Q: The target is a DUF695 domain-containing protein from Bacteroidota.

Target sequence: MNSEALNFINTDILNEKDKVIISFNRFSGIDEIHELDMKLYENIPKVIGRYDGHEIAMDDSHGTLFAYGNNAEKLFKAMQPILNEFDFLNEASVYLYFNKEDETFSELEFIMNK

Starting nanobody, numbered sequentially along its chain: EVQLVESGGGLVQPGGSLRLSCAASGFAGIYGAMSWVRQAPGKGLEWVATIAGFEGKTDYVDSVKGRFTISRDNAKKSLYLQMNSLRAEDTAVYYCAKSDTSDPGSEYRGQGTLVTVSS

Folding the sequences together gives this model.
């Protein structure tokens, strides 16, 4: 009822057509997430992309990190050294979304840590 | 479950102002980009404005630039649209929209709030 395959949140308008989504299912508290927020915000080169915050399920069972850029692979590679500083992100799921010029997209999903 | 509830619509004369709000719930944290979209009676959906979740970068459809201002308050999980110098063509149901975290290629929207600009 609530979700549709519509492009209302069009990050292409922000010149950031691709997305990196990191999904994790453990963390020990909000302080480490806030530290991660600031490091991602401060250390991703603006020419590559931007970190755009996190979302936590109301039952604290999982969370999501959002980042946008012009190339999801380059963006993830820029994020990866920072993500590796945080043990709770071991085994997190990584989703790369590549918007193509014909309004189609492709995606790549894998588990972080190699 | 994520819920989005828009409010603040109403009847206003041309040249008037309204401020729309969108209350988001069903999650914690700083969420990603959010948008306002609108649908005039009998027409399709039109993107109006987007604001980034963390850095606050904004963009607008040309027809509202200089008149509308999108903003957010992450602590209150609220999104706002300040609409000034309203015109008859701004008459529409206004929706806020957010990415669906269970299907990241999809988006949520609320039920909308009606703005009518008429003399």
């Amino acid at each position: 009822m609530n979700s549709e395959a519509l492009n209302f949140i069009n990050t292409d308008i922000l010149n950031e057509k691709d997305k990196v989504i990191i999904s994790f299912n453990r963390f020990s508290g909000i302080d480490e997430i806030h530290e991660l927020d600031m490091k991602l915000y401060e250390n991703i080169p603006k020419v590559i992309g931007r970190y755009d915050g996190h979302e936590i399920a109301m039952d604290d069972s999982h969370g999501t990190l959002f980042a946008y850029g012009n190339n999801a692979e380059k963006l993830f590679k820029a994020m990866q050294p920072i993500l590796n500083e945080f043990d709770f992100l071991n085994e997190a799921s990584v989703y790369l979304y590549f918007n193509k010029e014909d309004e189609t997209f492709s995606e790549l999903e894998f588990i972080m840590n190699k | 479950e994520v819920q989005l509830v828009e409010s603040g619509g109403g009847l206003v004369q041309p040249g008037g102002s309204l401020r729309l709000s969108c209350a988001a719930s069903g999650f914690a944290g700083i969420y990603g980009a959010m948008s306002w979209v609108r649908q005039a009676p009998g027409k399709g959906l039109e993107w109006v404005a987007t604001i980034a979740g963390f850095e606050g970068k904004t963009d607008y459809v040309d027809s509202v630039k200089g008149r509308f201002t999108i903003s957010r308050d992450n602590a209150k999980k609220s999104l706002y649209l300040q609409m000034n110098s309203l015109r008859a063509e701004d008459t529409a149901v206004y929706y806020c929209a957010k990415s669906d975290t269970s299907d990241p290629g999809s988006e949520y929207r609320g039920q909308g709030t009606l703005v009518t600009v008429s003399s």

A: All the structures and binding effects discussed here are computed predictions, not measurements.

Q: What does the binder edit T101R do in CDR3?

A: It is predicted to destabilize the complex, so the starting design remains the running best. The threonine rests against target strand residue E55. Arginine might seem a natural partner for that acid, but it cannot be placed reliably, so the contacts offer no explanation.

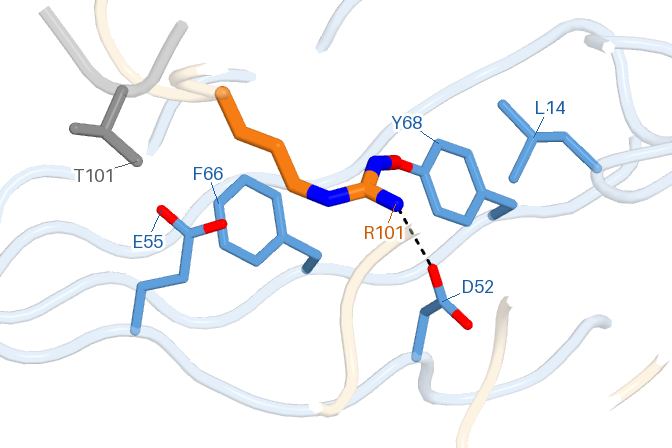
T101R near target D52, E55 and F66, with the old side chain gray, the new one orange and target residues blue. Dashes in these pictures mark polar contacts in a single prediction; the discussion ignores those that don't recur across predictions.

Q: What about G26S+D59N, in CDR1 and CDR2?

A: This pair is also predicted to destabilize the complex and is dropped. Binder G26 grazes target M58, while binder D59 lies against target I13. The new side chains' positions are uncertain, and neither edit can be singled out.

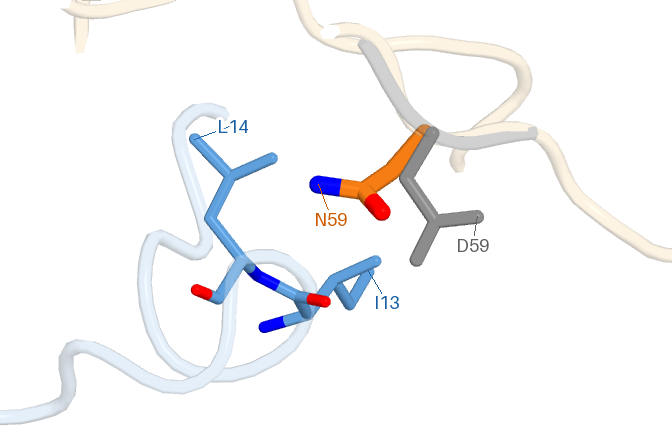
D59N laid onto the earlier design's pose, beside target I13 and L14.

Q: How does A97I fare, at the base of CDR3?

A: Predicted stability is about unchanged, and alanine stays. Isoleucine fits against target loop residues F8 and I9, which alanine hardly reaches, but the added hydrophobic contact brings no clear benefit.

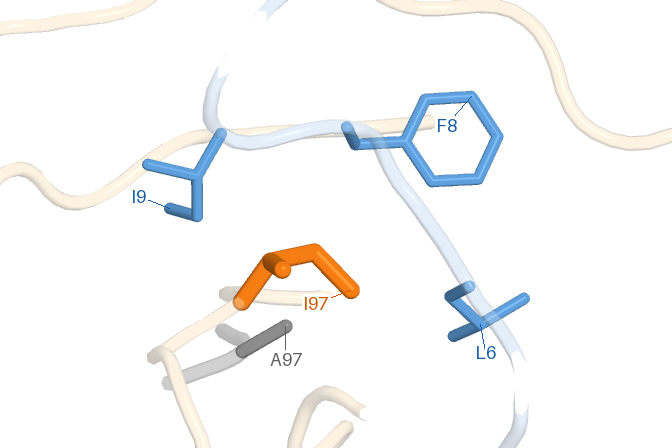
A97I with target L6, F8 and I9.

Q: And A33S+S99Q, in CDR1 and CDR3?

A: This candidate is predicted to stabilize the complex and becomes the running best. Binder S33 keeps alanine's backbone hydrogen bond to target D52 and adds side-chain bonds to target R50 and D52. Binder S99 only brushes target I9, whereas the longer glutamine lies along target K19 and hydrogen-bonds to it. Neutral polar partners probably suit these charged strand residues, though either edit could carry the gain.

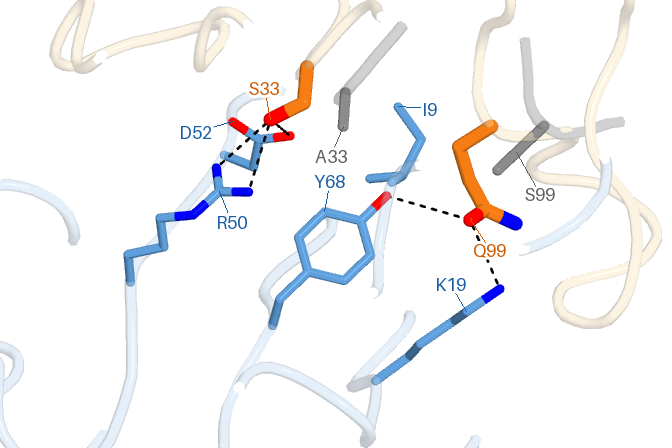
A33S+S99Q with target K19, R50, D52 and Y68.

Q: What follows from S33Y+T50N+F54N, across CDR1 and CDR2?

A: They are predicted to destabilize the complex greatly, and none is kept. They remove the serine hydroxyl that bonds to target R50 and D52, a threonine lightly touching target F8, and a ring that covers target helix residues D37, M38 and Y41. Crowding at binder position 33 or loss of that ring could be responsible, but no dependable pose emerges to tell.

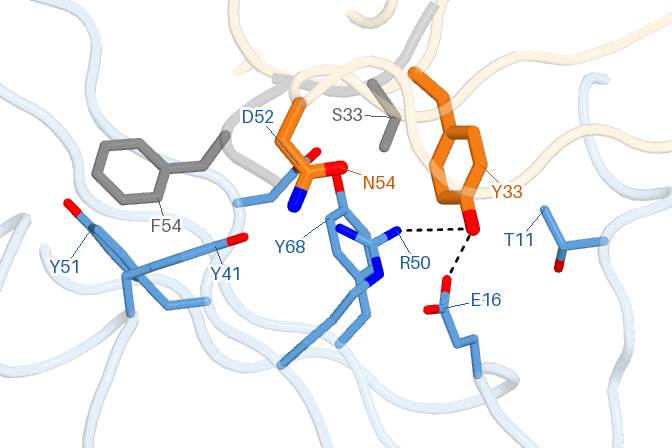
F54N and S33Y with target Y41, R50 and D52.

Q: How does G26L+S33E+E107Y compare?

A: It is predicted to destabilize the complex and is set aside. Leucine, like glycine, only skims target M58. Binder E33 loses serine's side-chain bonds and brings an acid near target D52. In CDR3, tyrosine touches target L6 and I9 but lacks glutamate's hydrogen bonds to the backbone of target F8 and I9. Either polar change could be costly.

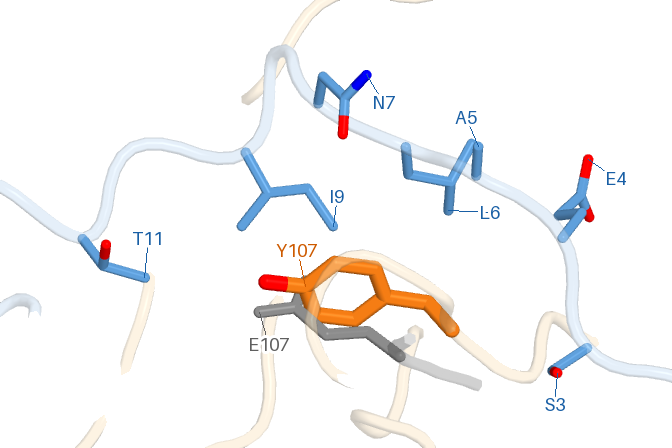
E107Y with target E4, L6 and I9.

Q: What happens with G32H+E107W?

A: The pair is predicted to destabilize the complex, so the running best holds. In CDR1, glycine hardly meets target D52 and F66, while histidine bonds to the backbone of target H54 and contacts target E55 and F66. Tryptophan reaches target L6, I9 and L14 but gives up glutamate's side-chain bonds, and binder Q99 loses its bond to target K19. Those losses may outweigh the new contacts.

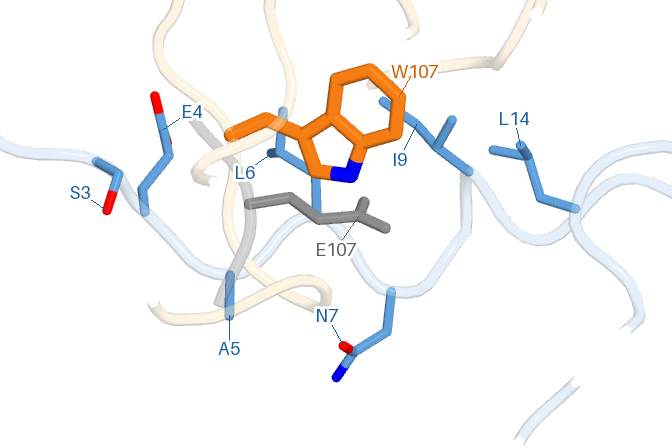
E107W with target L6, I9 and L14.

Q: And E107V by itself?

A: Valine is predicted to destabilize the complex, and glutamate stays. It still touches target L6 and I9, but loses contact with target N7 and F8, along with the bonds to the F8 and I9 backbone. This isolated edit suggests that the loop prefers an acid, which can accept hydrogen bonds from backbone amides, to a hydrophobic side chain.

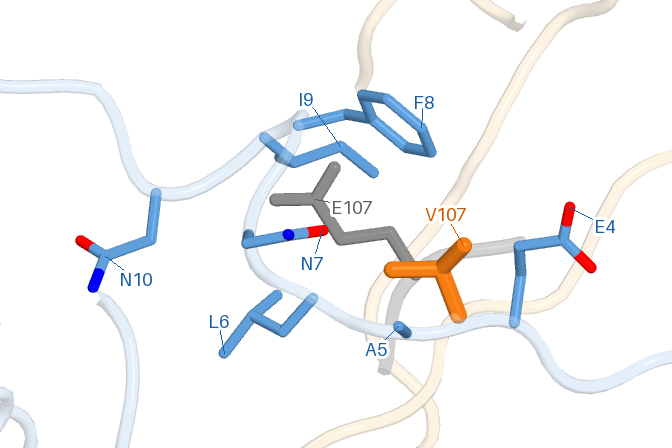
E107V with target L6, N7, F8 and I9.

Q: What does E55W+E107A do?

A: It is predicted to destabilize the complex severely and is discarded. Binder E55, in CDR2, leans on target Y41 and forms a salt bridge with target K46, while binder E107 holds the loop around target F8. Neither replacement offers a charge, but the pose is too uncertain to divide the blame.

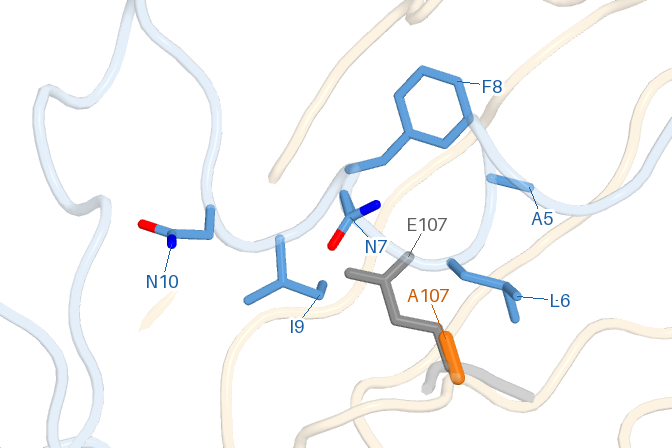
E107A laid onto the earlier design's pose, near target N7, F8 and I9.

Q: How about I30F+Q99R?

A: Together they are predicted to destabilize the complex, and neither carries forward. In CDR1, phenylalanine loses isoleucine's close contact and backbone pairing with target H54. Arginine bonds to target Y68, but replaces glutamine's hydrogen bond to target K19 with a positive charge beside that lysine. Both repulsion and weaker strand pairing are plausible causes.

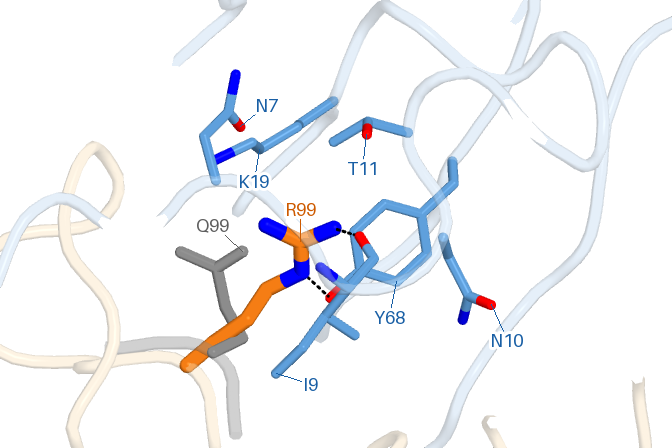
Q99R with target I9, K19 and Y68.

Q: What comes of F27I+G32N, both in CDR1?

A: These edits are predicted to stabilize the complex, and both join the running best. Isoleucine sits against target E55 as phenylalanine does. Asparagine settles against target D52, G53 and F66, where glycine makes little contact. Binder F54 gains a backbone bond with target D52, although binder S33 loses its bond to target R50. Filling the space at position 32 may help, but that edit is not isolated.

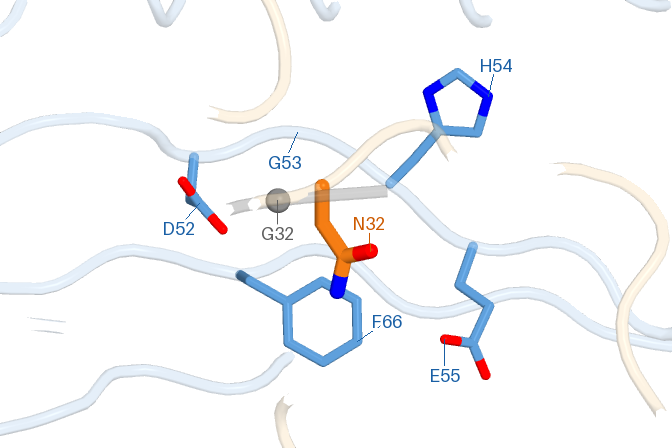
G32N with target D52, G53 and F66.

Q: And S106I+E107G in CDR3?

A: This candidate is predicted to destabilize the complex and is left behind. Binder position 106 shifts its contact from target E4 to A5. Glycine loses glutamate's bonds to the backbone of target N7, F8 and I9, and binder S35 also loses its bond to target F8. A looser hold on that loop is the likely cost.

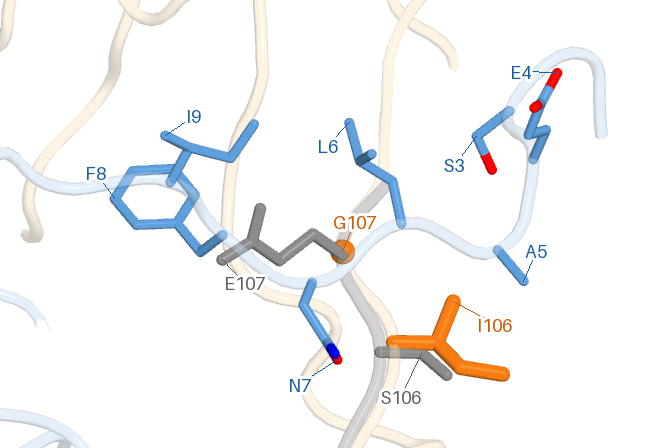
S106I+E107G with target E4, A5, F8 and I9.

Q: Where does I27P+Y31F+E55T land?

A: It is predicted to destabilize the complex, leaving the running best as it is. Proline loses isoleucine's contact with target E55, and binder F31 lacks tyrosine's backbone pairing with target H54. Threonine preserves glutamate's contact with target Y41. Proline's rigid backbone may distort CDR1, though the three effects cannot be separated here.

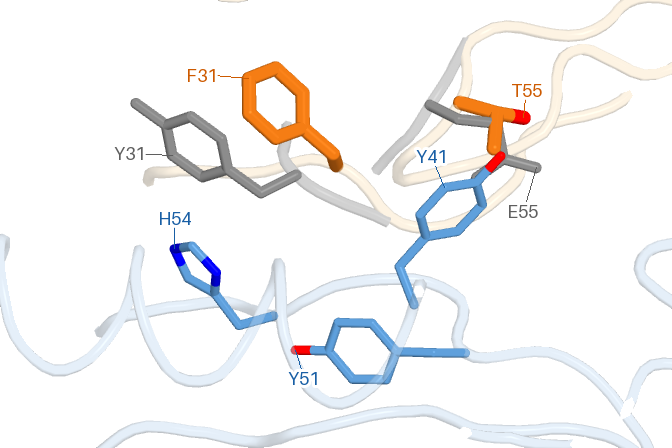
Y31F and E55T with target Y41, Y51 and H54.

Q: What does Y108L do at the end of CDR3?

A: Leucine is predicted to stabilize the complex and enters the running best. Tyrosine rests on target S3, whereas leucine only grazes target N2 and S3, and binder F54 loses its backbone bond with target D52. The contacts do not explain this gain.

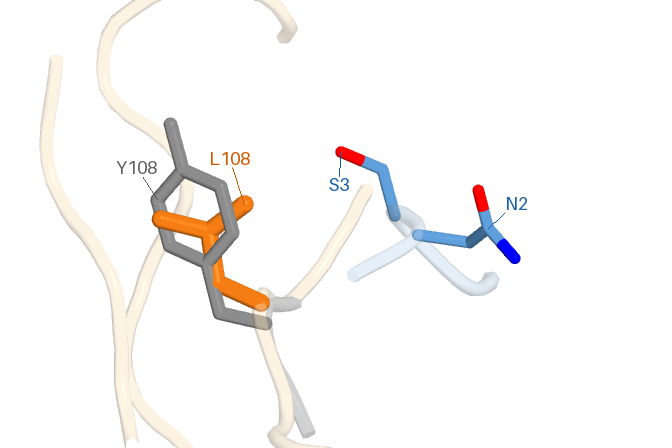
Y108L with target N2 and S3.

Q: How does A52S+D59E+D100N turn out?

A: The combination is predicted to stabilize the complex, so all three edits carry forward. In CDR2, serine loses alanine's faint contact with target D52, and position 59 stays just within reach of target T11. In CDR3, asparagine gives up aspartate's hydrogen bond to target S3 and finds no lasting partner. Again, the contacts leave the improvement unexplained.

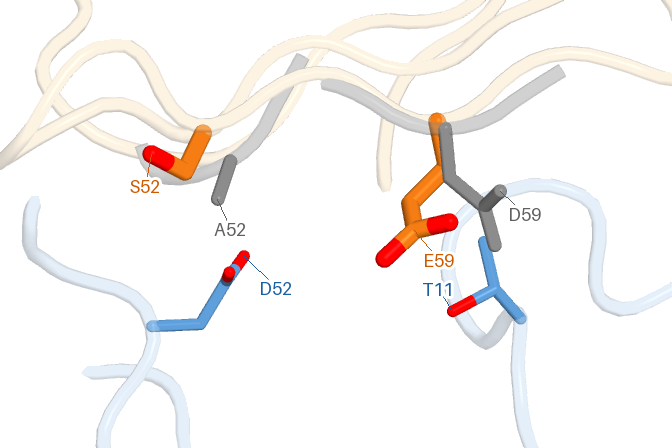
D59E and A52S with target T11 and D52.

Q: What about Y31F alone?

A: It leaves predicted stability essentially level, and tyrosine is retained. Both rings lie against target H54 with the backbone pairing intact, so the hydroxyl seems dispensable. That points toward the other edits, or their combination, as the trouble in I27P+Y31F+E55T.

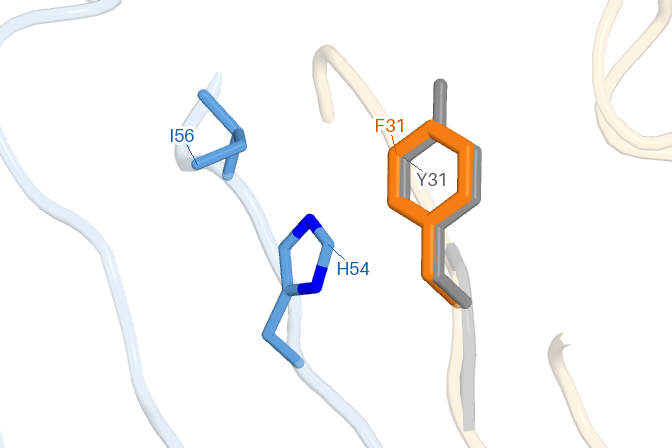
Y31F with target H54 and I56.

Q: And I27F+G29S+G105D?

A: This set is predicted to destabilize the complex and is not adopted. The CDR1 edits preserve the contact with target E55 and the backbone pairing with target I56. In CDR3, aspartate presses against target Y97 and F105, where glycine makes only slight contact, but it also approaches the target's own E107. Repulsion between those acids is a possible cause.

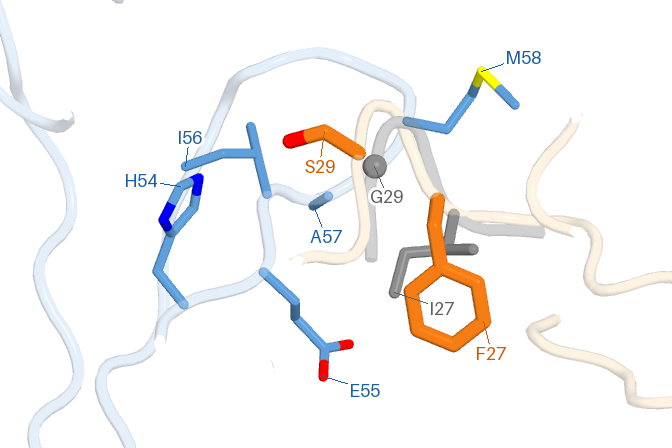
I27F and G29S with target E55, I56 and M58.

Q: What is the effect of E59D+E107D?

A: The complex is predicted to be about as stable as before, and both glutamates stay. Either acid at binder position 59 just brushes target T11. Binder D107 touches target F8 but loses the bonds to the F8 and I9 backbone. Those particular bonds therefore seem dispensable, and acidic character may matter more.

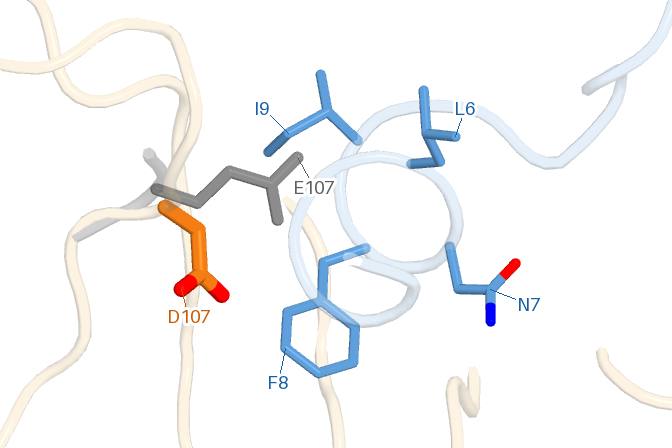
E107D with target L6, N7, F8 and I9.

Q: Which design is best overall?

A: The one carrying F27I+G32N+A33S+A52S+D59E+S99Q+D100N+Y108L. These edits are predicted to stabilize the complex greatly relative to the start, with moderate confidence in the modelled interface.

Its sequence: EVQLVESGGGLVQPGGSLRLSCAASGIAGIYNSMSWVRQAPGKGLEWVATISGFEGKTEYVDSVKGRFTISRDNAKKSLYLQMNSLRAEDTAVYYCAKQNTSDPGSELRGQGTLVTVSS

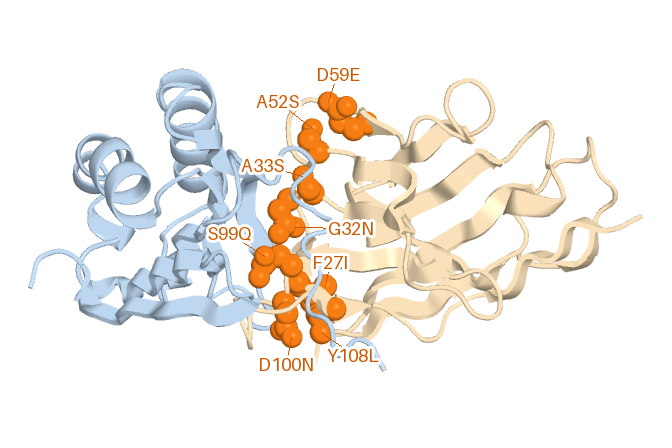
The whole final complex, with the target pale blue, the binder pale orange and side chains that differ from the start as orange spheres.

Q: What does this target want from a binder?

A: The predictions favor a CDR1 that pairs its backbone with target H54 and I56 through binder positions 28, 29 and 31, with either tyrosine or phenylalanine at 31. Beside target D52, they favor compact polar side chains such as binder N32 and S33. Neutral binder Q99 bonds to target K19 and Y68, while binder K98 and T101 engage target E55.

Hydrophobic patches carry much of the remaining modelled interface. Binder F54 covers target M38 and Y41, binder P104 meets target I21 and Y95, and the binder's framework residues V37, L45 and W47 surround target F8. Beside that same target loop, the predictions favor an acid at binder position 107 and leucine over tyrosine at 108.

They disfavor arginine at binder position 101, and every candidate that gives up the acid at 107. Less certainly, since these edits come in groups, they argue against proline at 27, large residues at 33, losing the ring at 54, and placing like charges beside target K19 or target E107.